# Mutating a minibinder against a bacterial thioesterase domain

The target is a bacterial thioesterase domain-containing protein.

Target sequence: MDAQAKAETMLDRSMISGELPDPPIAQLLGVRVIAVLQGESQLELEAGPQHSNPMGTLHGGVLCDLADLAMGAAYASTLDRGETFTTLELKINFLRPVWKEKLFAVGKIVNRGRTVGMVECDITDSQGRLVAKATSTCLTLQKERHRNR

Starting binder: SRLKREAFAVLRAFVTTHDPAEARRIYLAFKALVLALLARPGEPDRDTIMLFRNGRNMARKYGDEEFFRRFDR

Predicted complex (target, then binder):
Amino acid sequence: MDAQAKAETMLDRSMISGELPDPPIAQLLGVRVIAVLQGESQLELEAGPQHSNPMGTLHGGVLCDLADLAMGAAYASTLDRGETFTTLELKINFLRPVWKEKLFAVGKIVNRGRTVGMVECDITDSQGRLVAKATSTCLTLQKERHRNR
Amino acid sequence: SRLKREAFAVLRAFVTTHDPAEARRIYLAFKALVLALLARPGEPDRDTIMLFRNGRNMARKYGDEEFFRRFDR
Repeated sequence: MDAQAKAETMLDRSMISGELPDPPIAQLLGVRVIAVLQGESQLELEAGPQHSNPMGTLHGGVLCDLADLAMGAAYASTLDRGETFTTLELKINFLRPVWKEKLFAVGKIVNRGRTVGMVECDITDSQGRLVAKATSTCLTLQKERHRNR
Repeated sequence: SRLKREAFAVLRAFVTTHDPAEARRIYLAFKALVLALLARPGEPDRDTIMLFRNGRNMARKYGDEEFFRRFDR
């Protein structure tokens, strides 16, 4: 059998929702997915002037998007074929201001039942300092089947 | 299979390493394992697809993405 790139199209669409090439929001912000391993993810972001609030620090909403993407990728990596998910809630604590700096987000499943799971994300800077911490609750859904015609 | 288990172990090592130079060396080892998996006959399974996607993401980080692009076709 060949190693045809059809392998990428056989990958469940739910996996694609948590990975690059890219949800448009990840491309818009410059968020890169580095690794996703069953229930865990690593993402990066180069924080710069395009992400700033008027005070020159990184806008908190950017950290929310980074954390949400990391937690979603981690959760999506555990879905079976035919499953998708939605986020029910997200809470984030902003712990340290960011100016111009590389950020690292690690998403991890805390606990997953059949239908509902809890995910967390730590965002750190290049010195390993915790910039933000988030948690999220995700709901597993079944993808709608197409009628056979 | 032993090759897939090794690839997942190396991927785990990548996600837990803190040293950038060591992370790059781990990436190179991971790349070799993924290429070996893709060289096997037969269609890649879900695990091999997941490993390949991680390899492409890491390649992008290290500027090596053109090497992995030849498996997109």

Every structure and outcome described here is a computed prediction, and none has been checked in the lab.

## 1. What do F8W, R53A and M58S do to the starting binder?

Predicted affinity increases, and this variant becomes the reference, the design that further mutations build on and are compared with. In helix 1, the larger W8 rests against target L37 and Q38, where F8 only grazed L37. In helix 3, R53 reached target L11 and hydrogen-bonded to the L20 backbone, while the small A53 fits against target G18, E19 and L20. S58 gives up faint contact with target I34 and A35.

The binder shifts, gaining a salt bridge from R56 to target E19 and losing one from K61 to target E44. No single mutation can take the credit.

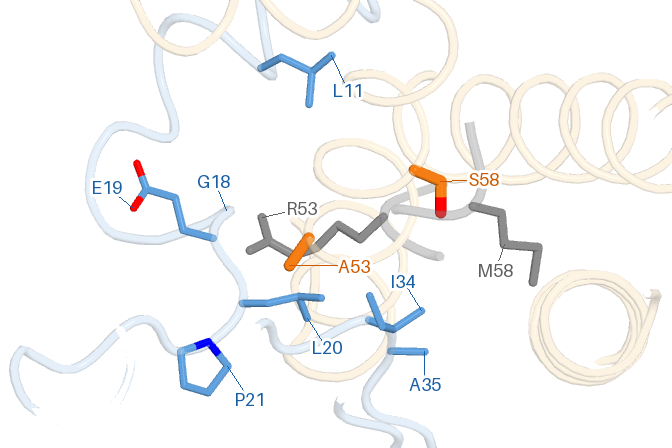
R53A and M58S near target L11, G18 to P21, I34 and A35, with old side chains in gray, new ones in orange and target residues in blue. Throughout, dashed lines are the polar contacts of just the one model drawn; the text counts only contacts that most of the models share.

## 2. How does the binder respond to W8N, V15E and E66Q?

Predicted affinity decreases sharply, and the binder can no longer be placed reliably. W8 lay against target L37 and Q38, and V15 against target Q42, while E66 in helix 4 had no lasting partner. Making two nonpolar contact residues polar may be the cost.

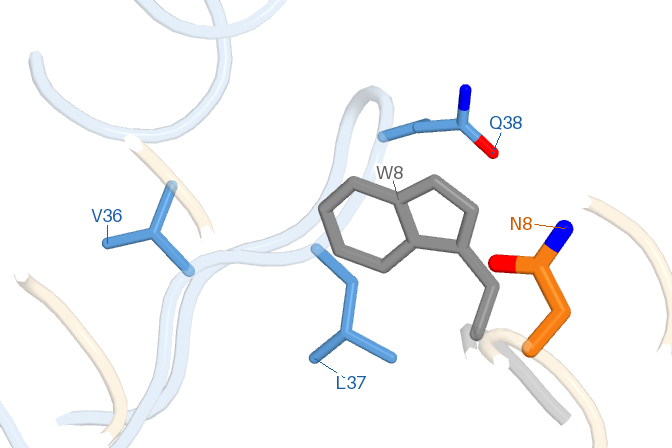
W8N overlaid on the reference pose, beside target V36, L37 and Q38.

## 3. What about V15N, R70K and F71H?

This combination decreases predicted affinity and leaves the binding geometry uncertain. V15 met target Q42, and F71 in helix 4 met target G18. Their more polar replacements are likelier causes than the conservative change at R70, which had no stable contact.

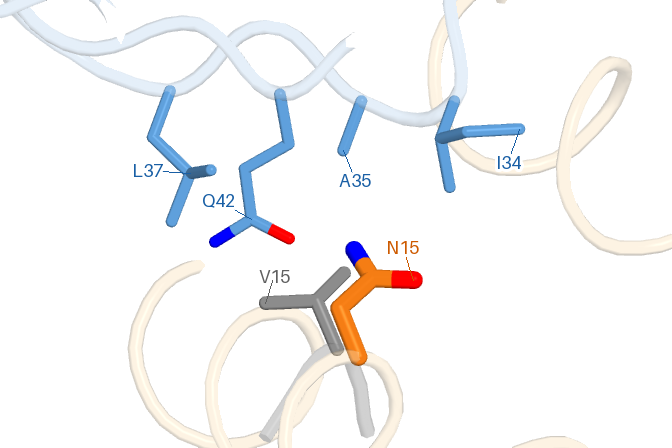
V15N superimposed on the reference pose, near target I34, A35, L37 and Q42.

## 4. What happens with W8Q and I49V?

Predicted affinity decreases, and no dependable complex emerges. Glutamine removes the broad ring that covered target L37 and Q38, while valine shortens a helix 3 residue that only brushed target G18. Either could contribute.

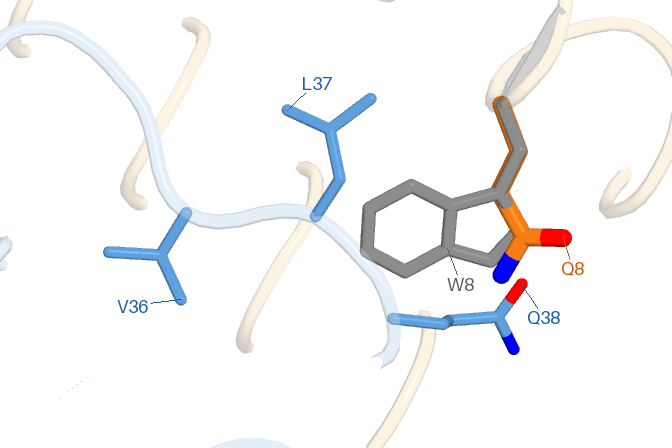
W8Q laid onto the reference pose, next to target V36, L37 and Q38.

## 5. Where do L11G and A53Q lead?

They bring a large decrease in predicted affinity, with no trustworthy placement. Glycine removes the side chain that leaned on target L37 and tends to destabilize helices. Glutamine may also fit poorly where A53 sat close to target G18, E19 and L20.

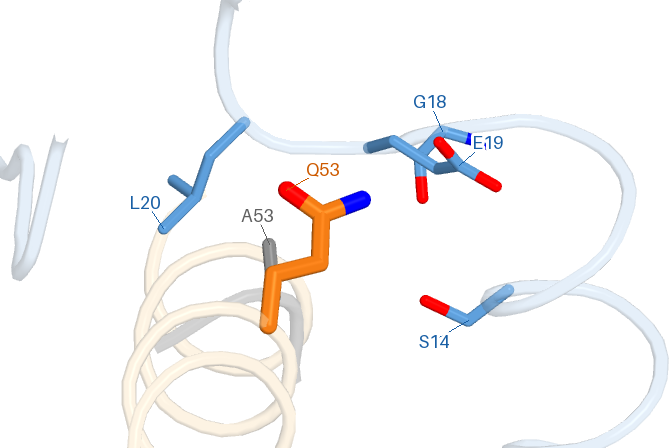
A53Q with target S14, G18, E19 and L20.

## 6. What if L11G is paired with V15I?

Again predicted affinity decreases steeply, and the pose is unresolved. V15I adds just one carbon beside target Q42. Since this variant and the previous one share L11G, the simplest inference is that the leucine's hydrophobic contact with target L37, or its support of helix 1, matters.

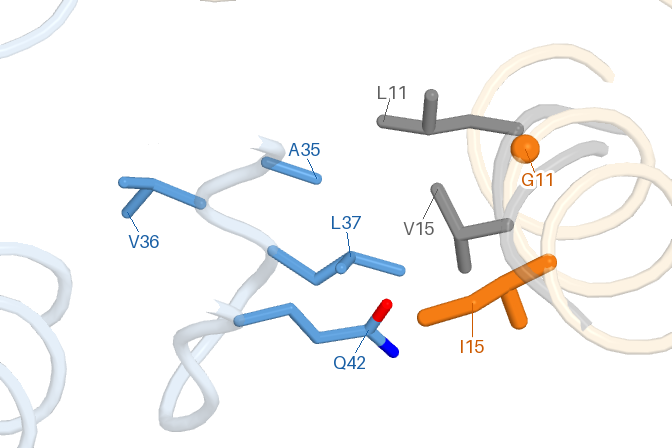
V15I and L11G overlaid on the reference pose, by target A35, V36, L37 and Q42.

## 7. What comes of the reversions W8F and A53R?

Predicted affinity decreases greatly, and the binder finds no clear position. Phenylalanine offers target L37 and Q38 less surface, and arginine may crowd the target loop from G18 to L20. Only M58S remains from variant 1, which suggests that the gain there came from position 8, position 53 or both.

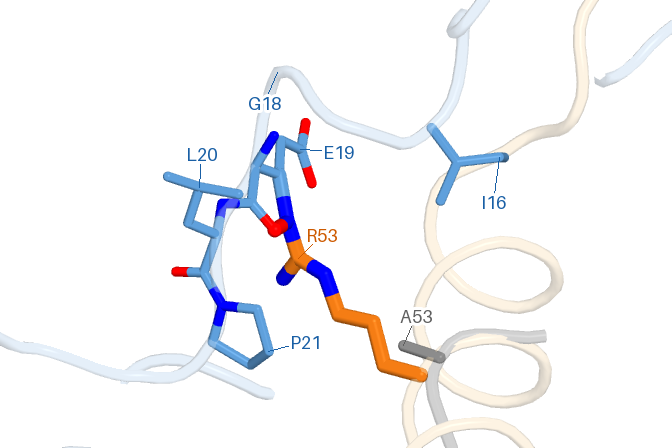
A53R beside target I16 and G18 to P21.

## 8. How do R12W, A39F and R56N fare?

The result is a large decrease in predicted affinity, without a credible pose. R12 lay along target L37 and formed a salt bridge with E40, while binder R56 paired with target E19. Losing both positive charges is a plausible cause, as A39 in helix 2 had no persistent target contact.

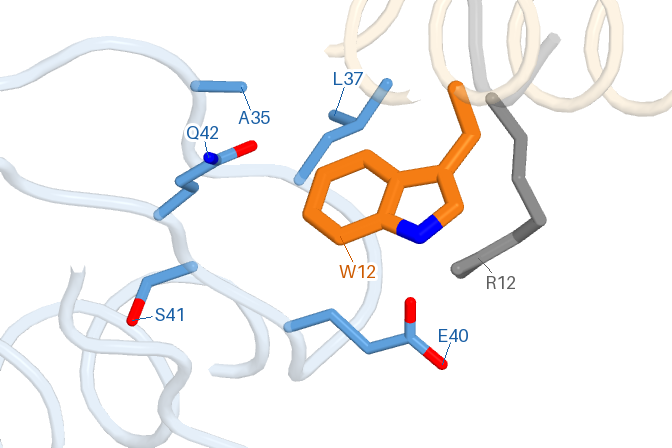
R12W near target A35, L37, E40, S41 and Q42.

## 9. What is the effect of I49G and M50L?

Predicted affinity is essentially unchanged, so the reference stays. G49 skims target G18 just as isoleucine did. Position 50 trades target S77 for V36, and binder D47 gains a hydrogen bond to target Q38. This part of helix 3 appears to have some latitude.

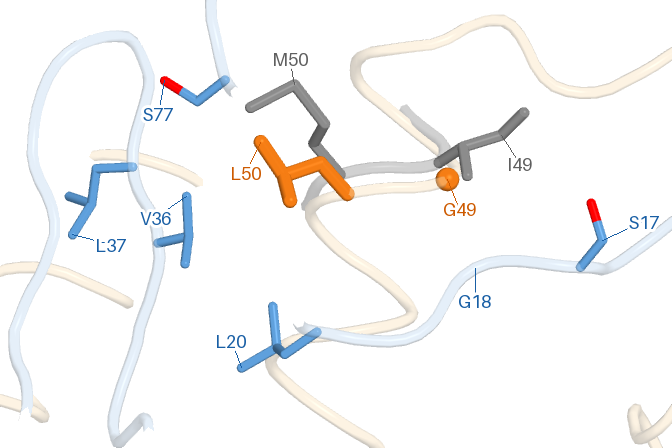
M50L and I49G among target S17, G18, L20, V36, L37 and S77.

## 10. What do W8F and E66D change?

Predicted affinity decreases sharply, and the binder's placement becomes doubtful. The smaller ring may cover target L37 and Q38 less well, while E66 had no regular partner. The contacts do not explain so large an effect from such conservative mutations.

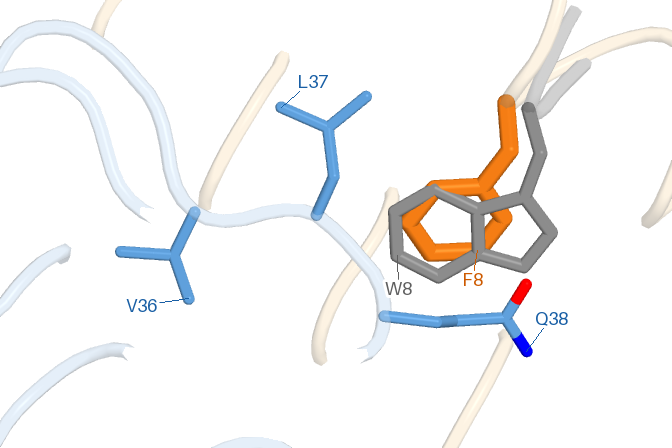
W8F superimposed on the reference pose, alongside target V36, L37 and Q38.

## 11. How about R12V with M50V?

Together they decrease predicted affinity by a wide margin, leaving no reliable pose. V12 cannot form arginine's salt bridge with target E40, and V50 has less reach than the methionine that touched target S77. Valine's branching near the backbone also suits helices poorly.

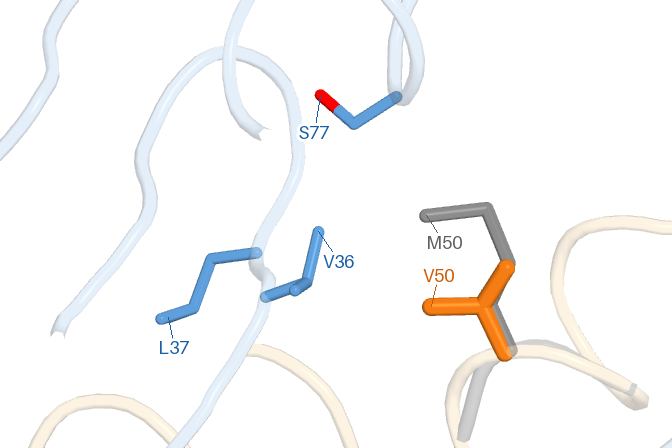
M50V laid onto the reference pose, near target V36, L37 and S77.

## 12. What happens when W8F comes with A29R?

Predicted affinity decreases. F8 still meets target L37 and Q38, and position 29 in helix 2 has no lasting contact before or after. The binder shifts, adding a hydrogen bond from D47 to target Q38 and bringing M50 against target V36 and L37, so the contacts offer no clear explanation.

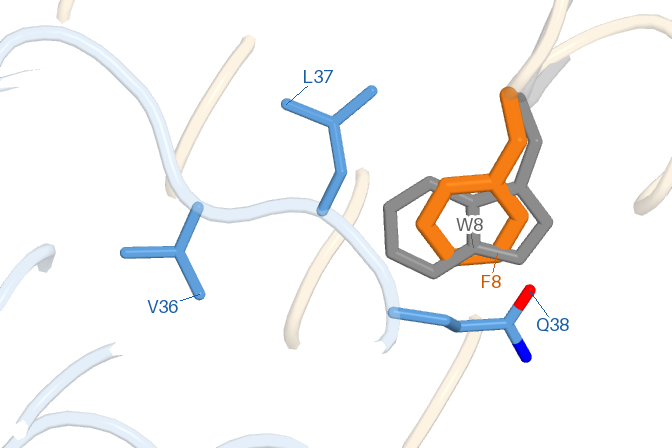
W8F with target V36, L37 and Q38.

## 13. What do V15I and T16H bring?

Predicted affinity increases, and both mutations enter the reference. V15 touched target Q42, whereas I15 also reaches target L37 and makes a backbone hydrogen bond with Q42. H16 hydrogen-bonds to target E40, where threonine had no stable partner. Both longer side chains may help helix 1 reach the target.

The pose moves too. Binder H18 meets target T124 and G128, and binder N57 bonds to the target L20 backbone, while W8 loses target Q38 and R46 loses its bonds to the target backbone at A76 and S77.

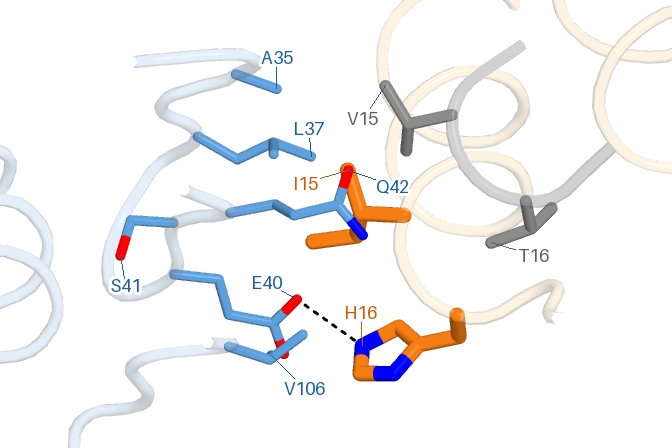
V15I and T16H facing target A35, L37, E40, S41, Q42 and V106.

## 14. How do S58M and E66D play out?

They increase predicted affinity, giving a new reference. S58 had come to hydrogen-bond with the backbone of target I34, and the restored methionine packs against that residue instead. Binder F14 joins it, I15 reaches target A35, and R46 forms a salt bridge with target E19, although H18 loses its contacts.

Better burial of hydrophobic I34 is a reasonable explanation, since position 66 still makes no consistent contact.

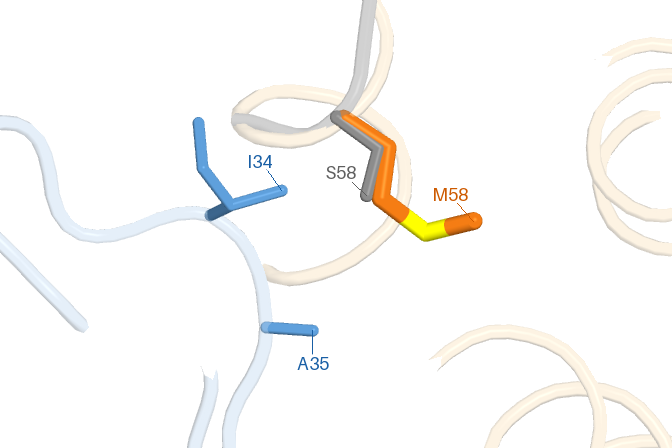
S58M next to target I34 and A35.

## 15. What follows from R12Y and F52V?

A large decrease in predicted affinity follows. Y12 lies against target L37 and E40 but cannot keep the salt bridge. In helix 3, V52 loses phenylalanine's contact with target I16. Either loss could matter, but every variant replacing R12 does much worse, which hints that its charge is important.

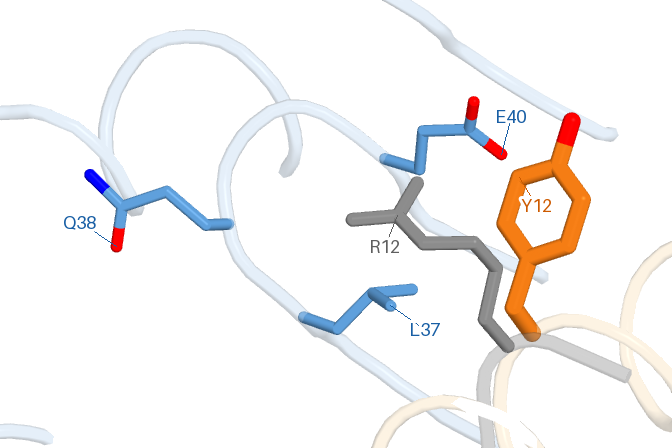
R12Y beside target L37, Q38 and E40.

## 16. What if W8Q is combined with H18T?

Predicted affinity increases, and the pair is carried forward. Q8 keeps the contact with target L37. In the loop after helix 1, T18 settles against target F104, where histidine had no steady partner. Binder R12 and I15 gain packing against target E40, though I15 leaves L37.

W8Q was also part of the decrease in variant 4, so its effect may depend on the surrounding design, or the accompanying mutations may decide both outcomes.

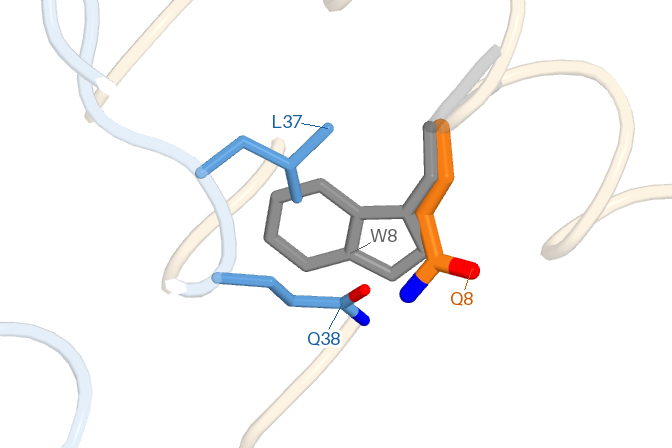
W8Q near target L37 and Q38, with the previous binder laid onto the new pose.

## 17. What do I49V and A53Q do together?

Predicted affinity decreases. V49 reaches target M10, where isoleucine only grazed I16 and G18, and position 53 moves from target L20 to E19. Binder N57 loses its hydrogen bonds to the target backbone at L20 and V33. Glutamine may hold helix 3 away from the target, consistent with the other decreases when A53 is enlarged.

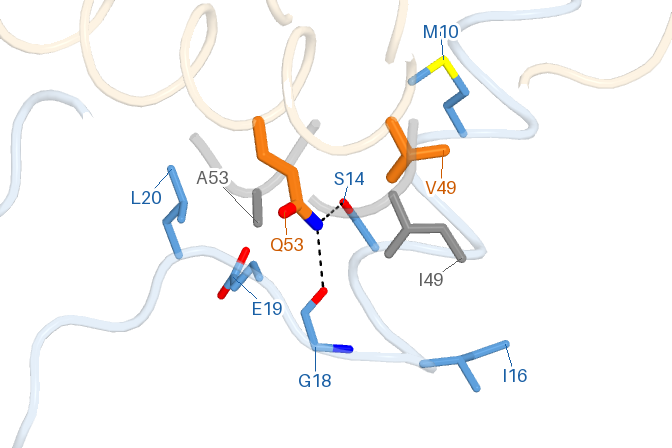
A53Q and I49V among target M10, S14, I16, G18, E19 and L20.

## What this target wants from a binder

The best design is variant 16, whose predicted affinity is far above the starting binder's and whose interface is modelled with confidence. Its net mutations are F8Q, V15I, T16H, H18T, R53A and E66D.

Final binder: SRLKREAQAVLRAFIHTTDPAEARRIYLAFKALVLALLARPGEPDRDTIMLFANGRNMARKYGDEDFFRRFDR

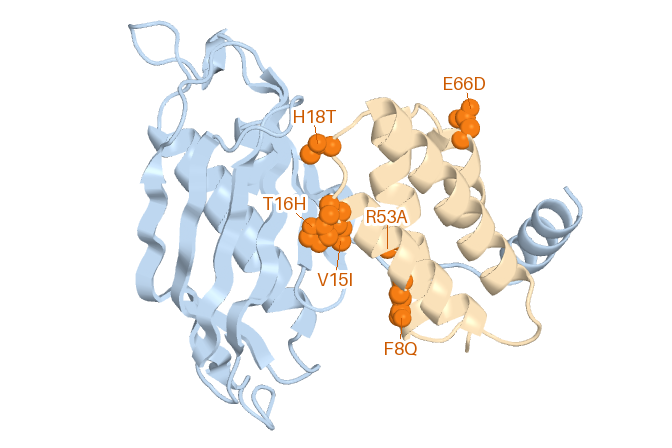
The whole final complex, with the target in pale blue, the binder in pale orange and side chains that differ from the start as orange spheres.

The predictions favor hydrophobic cover for the target strand from I34 to L37: binder L11 on L37, I15 on A35, and F14 and M58 on I34. Beside that patch, they favor a positive R12 and a hydrogen-bonding H16 for target E40, plus a compact T18 against target F104. Position 8 touches target L37 but need not be aromatic in this design.

On helix 3, they favor a small A53 against target L20 and an aromatic F52 against target I16. Binder N54 and N57 hydrogen-bond to the target backbone, while R60 and K61 pair with target D22 and E44, although these four positions are never mutated.

The predictions argue against glycine at 11, uncharged residues at 12, polar residues at 15 and long side chains at 53. Because every variant changes several positions, each of these preferences remains an inference.